Reading the interface of a minibinder and an N-acetyltransferase

A phenylalanine projects from a strand of this N-acetyltransferase from Staphylococcaceae, and an 85-residue minibinder closes around it with a strand and a helix. Each round below makes one mutation in the baseline, the best binder so far. The structures are computed, and every gain, loss or tie is an estimate rather than a measurement.

Target: MSTLAIKYKDEFLGVVTAYWEDKKSRWIECGIVIYKSNEWEKGLGYRIFKEWIYYLFQETNANRIGISTWSGNIRMVKVAKKVGMIEEGRIRQGRFVRGSFYDAIRMGILREEWNNL

Starting binder: SKFIRVGGDLVFIWFTPEEGTLEVPESLKQFSIKETKEIYKEVMRKLKKKIKKEEDFYDKRKLKKILKLLEKAEKKVIKLMKKNS

Modelled complex:
Amino acid sequence: MSTLAIKYKDEFLGVVTAYWEDKKSRWIECGIVIYKSNEWEKGLGYRIFKEWIYYLFQETNANRIGISTWSGNIRMVKVAKKVGMIEEGRIRQGRFVRGSFYDAIRMGILREEWNNL
Amino acid sequence: SKFIRVGGDLVFIWFTPEEGTLEVPESLKQFSIKETKEIYKEVMRKLKKKIKKEEDFYDKRKLKKILKLLEKAEKKVIKLMKKNS
């Protein structure tokens, strides 16, 4: 798994990650971690994630880049949609957090979809 | 190639060596061993704080996995830097 630090204006904001879910299938799973929740409010989550996907498609032969998230992670779902990912799977009530059930969510984008944006 | 610059202010720094490589990640080659240790320490410190505050079990598990990989990566990168110095 590759892990890169995110540095912005001399501050480390978080990390981005990627691994081959299946290299033969040209399928990368990726992730983003922002340390402070208010950095999501500034649109930095979108900028960072968009640049990470661009880098992954540019530097690899990946056909698909996917994420795993959950319905309670509103910011990640919103950012993923904004970069052009679509929901590809939902496991109903697969998460129990603070007394409530939430869904596990799989999202992804194909290379051809990325190239047509 | 491993050092990404976006909008002048946004920079990605590659921390984990590629699997099977005997090379220090390109983005880290510009730093001394001392500076590299300080970068790892700061990133991991902030990650530990986020882990402590994370209330979702799944997200917390993901963060702990990342922390563990960074700890392994630091040891490997520092060893490679010493071998190449």

The binder's second strand pairs with the target's backbone from Thr3 to Lys9. Its first helix covers that phenylalanine, target Phe12, along with Tyr35. A loop then reaches target Arg95, and the second helix runs past target Val33 and Thr17.

Round 1 is I66H, replacing a second-helix isoleucine that rests against target Val15 and Thr17. The mutation is expected to hurt. Histidine only grazes target Met1 and Thr17, and binder Lys50 stops packing against target Tyr35. A flat, polar ring probably fits this surface less well than a compact aliphatic group.

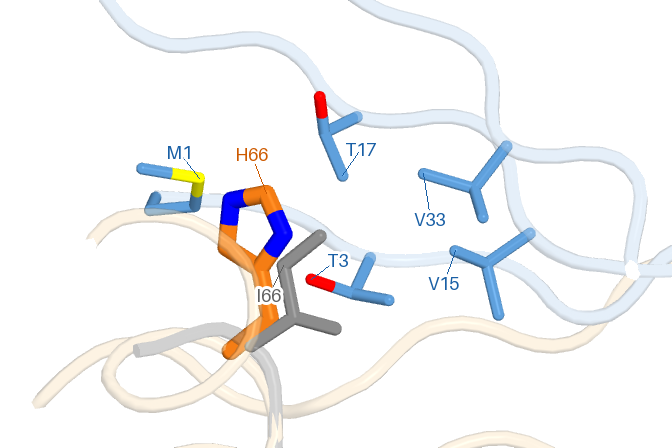
I66H near target Val15 and Thr17, with the old side chain gray, the new one orange and target residues blue. Dashes in these pictures mark polar contacts in a single prediction; the text follows the consensus of the predictions, so the two can differ.

Round 2, Y58W, changes a second-helix tyrosine lying against target Arg95. No real difference is expected, and the baseline stands. Tryptophan leans on the same arginine, so its larger ring seems to add little.

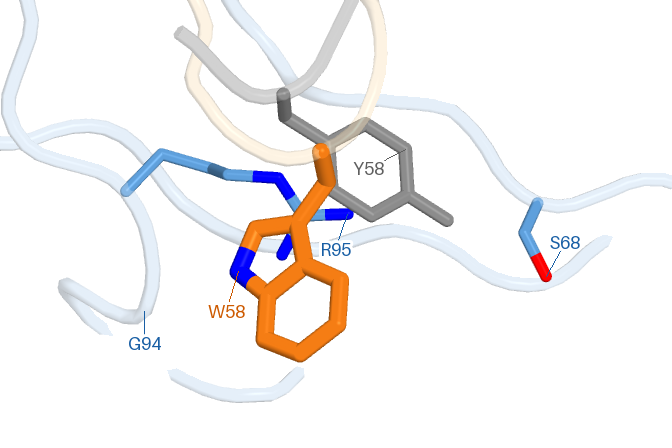
Y58W beside target Gly94 and Arg95.

In round 3, W14E replaces a second-strand tryptophan that touches target Ser2, Leu4 and Tyr55. This is expected to help, and it joins the baseline. Glutamate keeps only the Leu4 contact, so the contacts do not explain the gain.

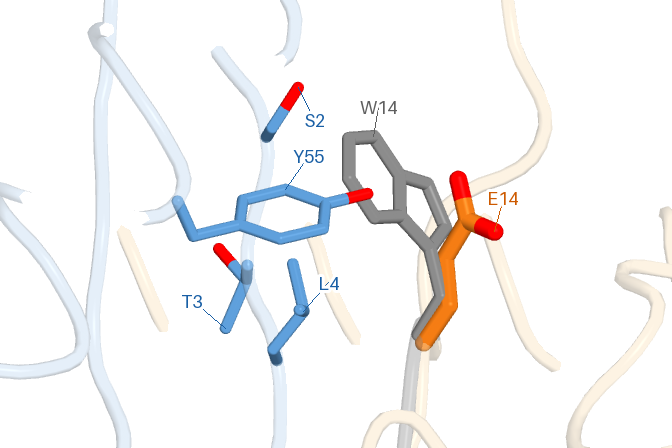
W14E with target Ser2, Leu4 and Tyr55.

Round 4 moves next door with I13V. The isoleucine pairs with the backbone of target Ala5, while its side chain meets target Lys7 and Phe12. Shortening it is expected to hurt. Valine holds Ala5 and Lys7 but no longer reaches Phe12. Binder Glu14 also leaves target Leu4, and binder Phe15 loses its backbone bond to target Thr3, suggesting that one extra carbon helps seat this end of the strand.

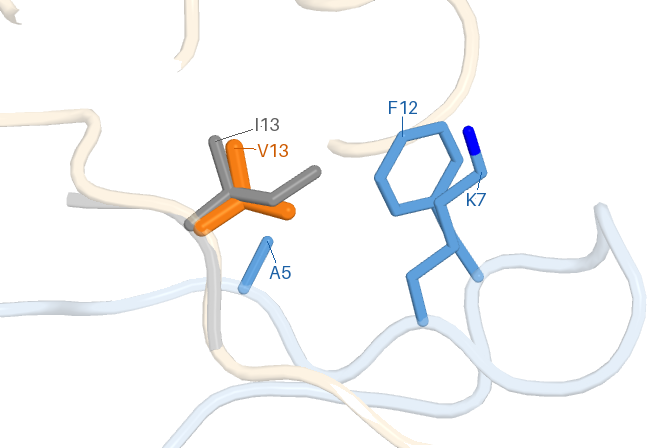
I13V among target Ala5, Lys7 and Phe12.

Round 5, D56W, alters a loop aspartate that sits against target Trp70, Arg95 and Val97 and forms a salt bridge with the arginine. It is expected to hurt badly. Tryptophan touches target Trp70, Val97 and Tyr102 but gives up Arg95. Added bulk is apparently a poor substitute for a matched charge.

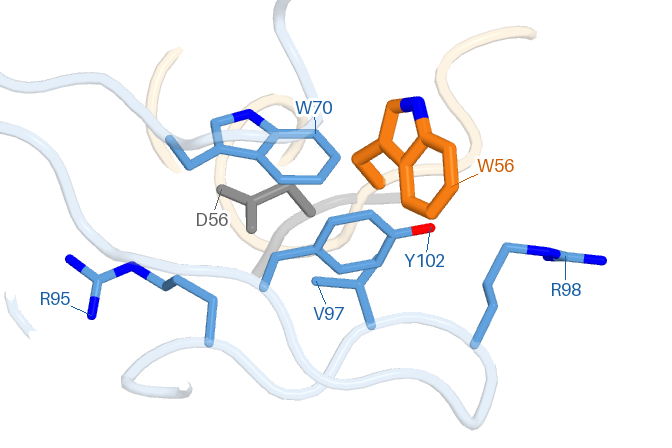
D56W with target Trp70, Arg95, Val97 and Tyr102.

Round 6 tries I66R at the isoleucine over target Val15 and Thr17. The change is expected to hurt a great deal. Arginine retains only Thr17, and binder Leu70 comes away from target Thr3. A long, charged side chain probably cannot reproduce isoleucine's close nonpolar fit.

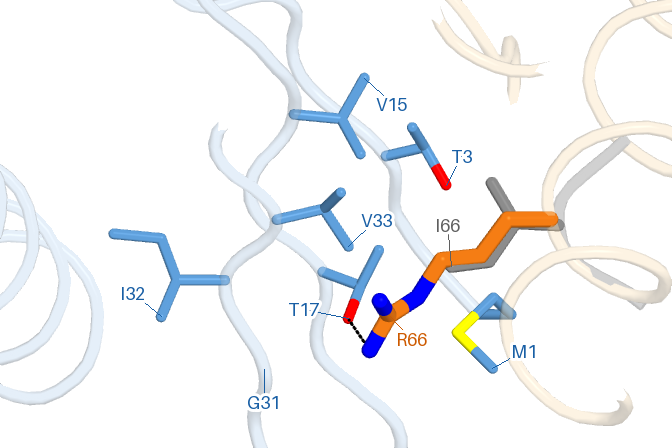
I66R near target Thr3, Val15 and Thr17.

In round 7, L63R changes a leucine one helical turn earlier, in contact with target Val33. Expect this one to hurt severely. The variant cannot be placed reliably on the target, so its contacts are unknown. One plausible cause is the cost of pressing a charge against a hydrophobic valine.

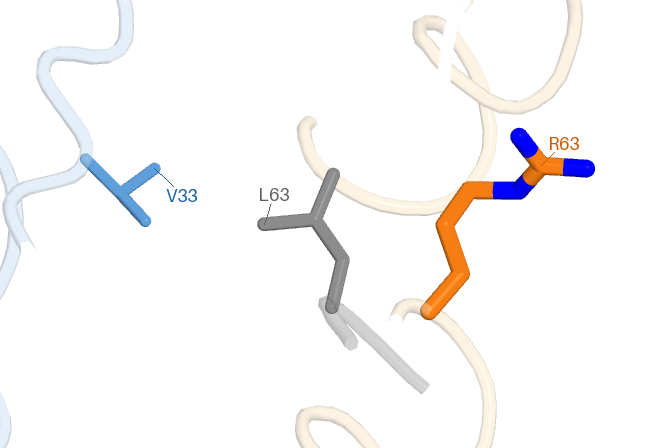
L63R beside target Val33, with the variant laid onto the earlier design's pose.

Round 8, F12V, concerns the binder's own Phe12, which extends from the second strand among target Leu4, Ile6, Val16, Ile48 and Trp52. The swap is expected to hurt. Valine reaches only Leu4 and probably leaves this hydrophobic pocket underfilled. New contacts from binder Ile4 to target Trp52 and binder Val6 to target Arg47 do not appear to compensate.

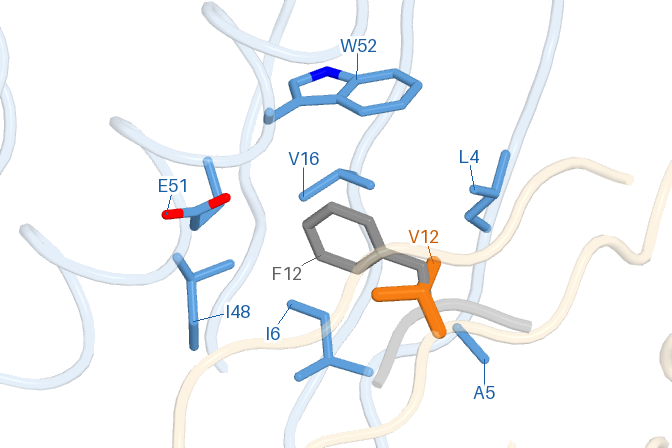
F12V among target Leu4, Ile6, Val16, Ile48 and Trp52.

Round 9 is L69N, at a second-helix leucine touching target Met1. It is expected to help and is carried forward alongside W14E. Asparagine still touches Met1, and binder Ile66 now does too. A smaller, polar residue may sit more comfortably by the end of the target chain, though the contacts offer only a hint.

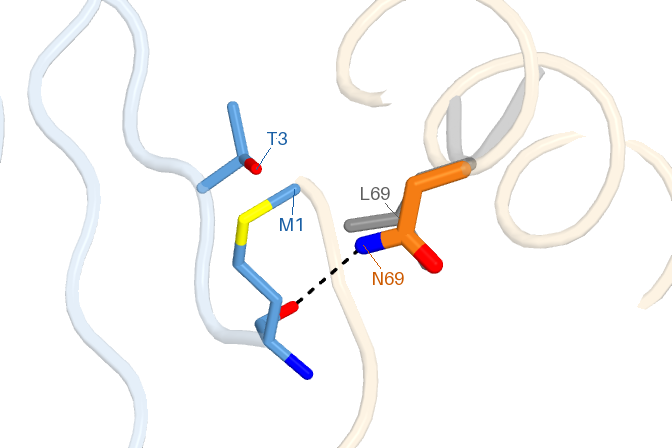
L69N with target Met1 and Thr3.

Round 10, L47E, replaces a first-helix leucine that leans on target Tyr35. Glutamate is expected to hurt here. It keeps the contact and adds a hydrogen bond to the tyrosine, but binder Val43 loses its own backbone bond to that residue, and binder Ile66 and Asn69 leave target Met1. Trading one hydrogen bond for another may not repay the cost of bringing in a charge.

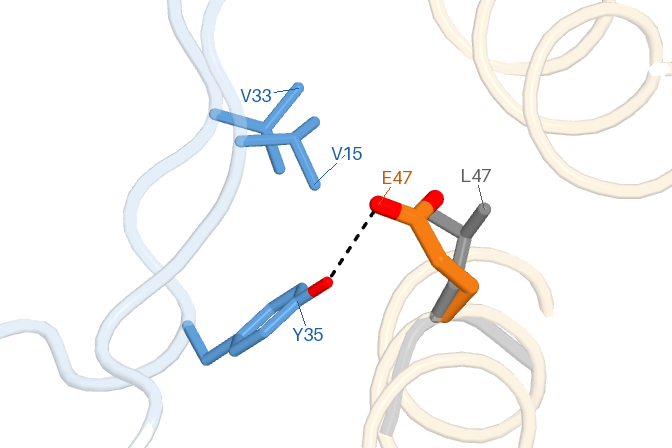
L47E near target Val33 and Tyr35.

In round 11, I66W changes the isoleucine that now touches target Met1 and Thr17. The mutation is expected to hurt. Tryptophan keeps both and spreads onto target Gly31, Ile32 and Val33. Taken with histidine and arginine, this suggests that a compact aliphatic shape matters more here than wide coverage.

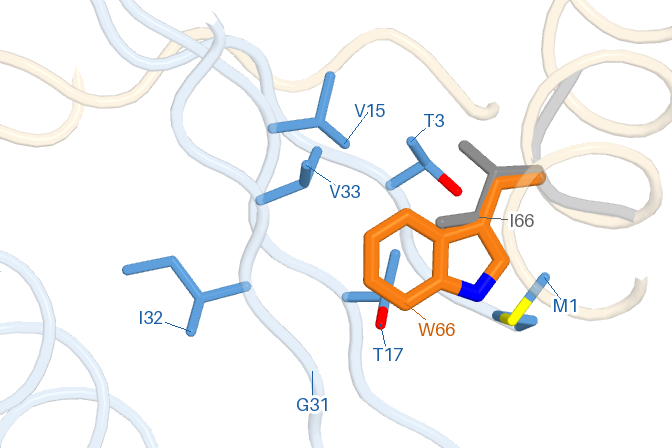
I66W with target Met1, Thr17, Gly31, Ile32 and Val33.

Round 12, D59A, removes a second-helix aspartate that hydrogen bonds to target Trp70. The expected effect is neutral, so aspartate stays. Alanine makes no lasting contact with the target. The bond may be worth little, or gains elsewhere, including a salt bridge from binder Lys46 to target Glu11, may offset it.

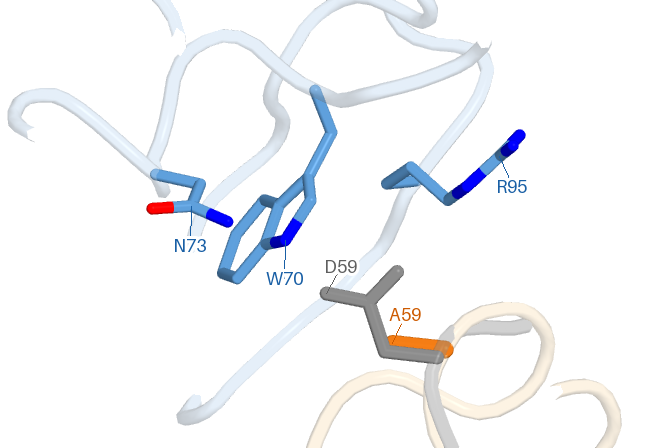
D59A near target Trp70, Asn73 and Arg95.

Round 13 is K46I. This first-helix lysine hydrogen bonds to the backbone of target Phe12 and lies along target Tyr35. Isoleucine is expected to hurt. It settles against target Phe12, Leu13 and Gly14, while other contacts shift and binder Val43 loses its bond to target Tyr35. Branched bulk near the target's backbone may disturb how the helix sits.

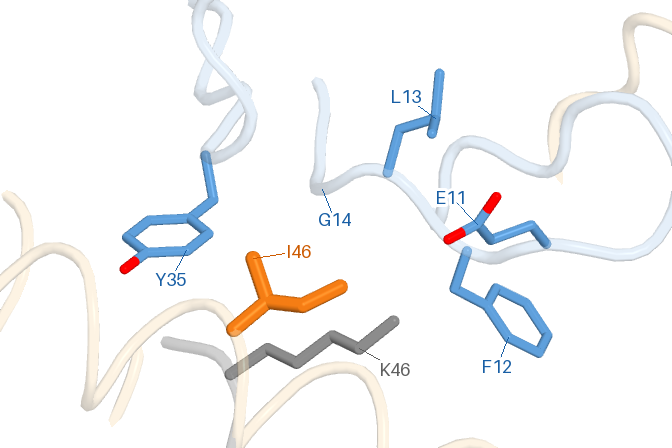
K46I with target Phe12, Leu13, Gly14 and Tyr35.

In round 14, F15L changes the loop residue just after the second strand, which pairs with the backbone of target Thr3 and covers target Ala5. The mutation is expected to help and enters the baseline. Leucine preserves both interactions, and binder Lys46 gains a salt bridge to target Glu11. Leucine may be ample cover for a small alanine, but the local contacts do not settle why it does better.

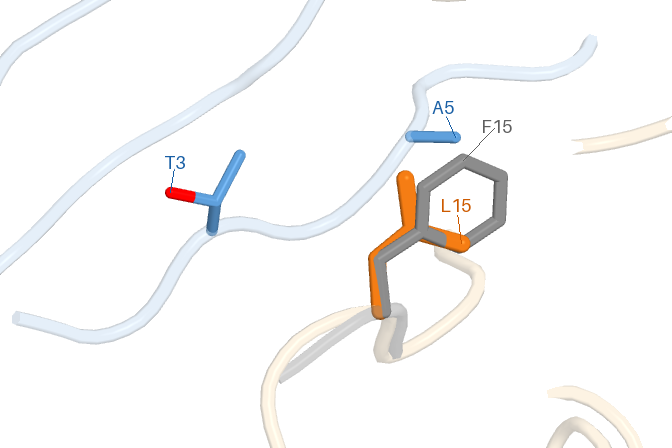
F15L beside target Thr3 and Ala5.

Round 15, K46G, strips away that lysine side chain, which now engages target Glu11, Tyr35 and the Phe12 backbone. It is expected to make little difference and is not kept. Glycine merely brushes Tyr35, and binder Lys50 no longer packs against that ring. The lysine thus looks dispensable, so isoleucine's penalty more likely comes from what it adds than from what it removes.

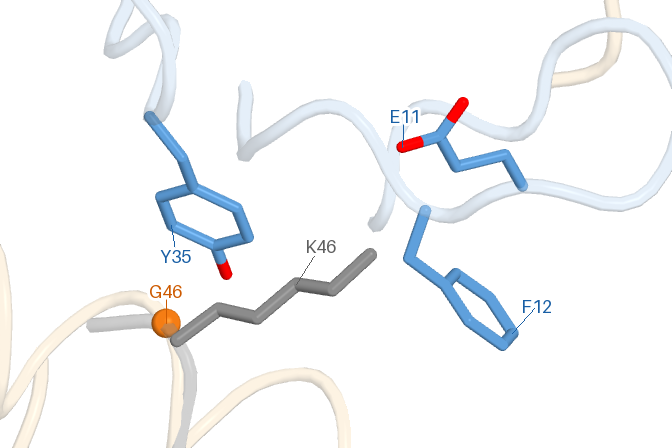
K46G with target Glu11, Phe12 and Tyr35.

Round 16 tries E42V at a first-helix glutamate bordering target Phe12. The prediction is a tie, and glutamate remains. Valine meets the same ring, suggesting that either side chain supplies enough nonpolar surface.

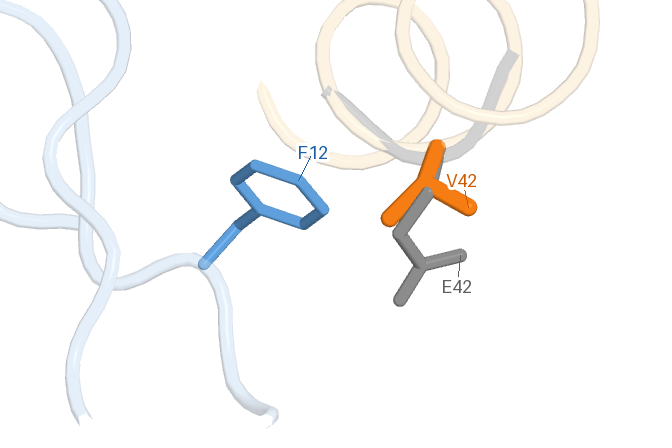
E42V beside target Phe12.

Round 17, Y58E, returns to the tyrosine against target Arg95. This is expected neither to help nor to hurt, leaving the baseline unchanged. Glutamate touches the arginine without forming a salt bridge. As with tryptophan, the position appears tolerant.

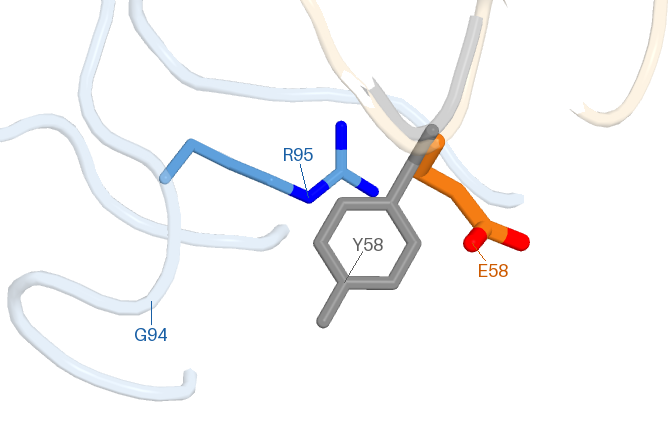
Y58E near target Gly94 and Arg95.

In round 18, L10F replaces a second-strand leucine touching target Tyr8 and Ile48. No net change is expected, and leucine stays. Phenylalanine also reaches target Arg47 and Glu51, and binder Asp9 gains a salt bridge to Arg47. However, backbone bonds from binder Gly7 to target Arg47 and binder Asp9 to target Lys9 disappear, so gains and losses may cancel.

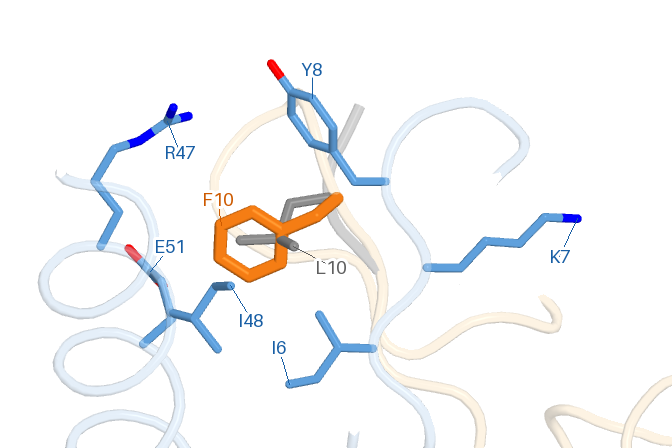
L10F among target Tyr8, Arg47, Ile48 and Glu51.

The best design of the series combines W14E, F15L and L69N. It ranks far above the start, and its interface is predicted with confidence.

Final binder: SKFIRVGGDLVFIELTPEEGTLEVPESLKQFSIKETKEIYKEVMRKLKKKIKKEEDFYDKRKLKKILKNLEKAEKKVIKLMKKNS

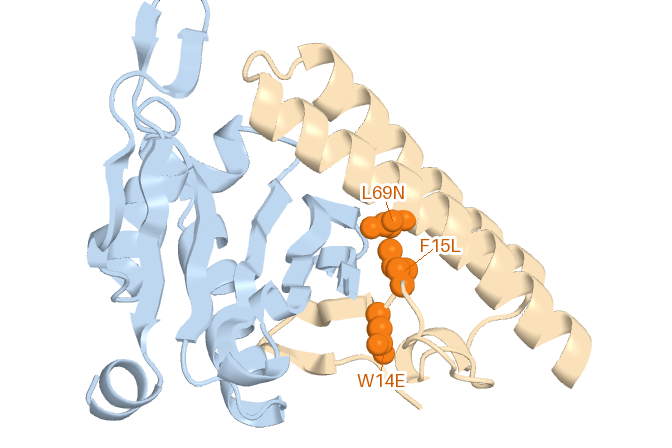
The final complex, with the target pale blue, the binder pale orange and side chains that differ from the start as orange spheres.

Against this target, the predictions favor a paired binder strand with a large hydrophobic residue at position 12 to fill the pocket by target Trp52, and isoleucine at 13 to reach target Phe12. They favor aspartate at binder position 56, opposite target Arg95, and aliphatic residues on the helices: Leu47 against target Tyr35, Leu63 against target Val33 and Ile66 against target Thr17. Glutamate at 14, leucine at 15 and asparagine at 69 are preferred to the starting residues, for less certain reasons, while binder positions 10, 42, 58 and 59 tolerate the alternatives tried.

The largest predicted penalties come from arginine at 63 or 66 and tryptophan at 56. Also disfavored are valine at 12 or 13, isoleucine at 46, glutamate at 47, and histidine or tryptophan at 66, even where the new side chain touches more of the target.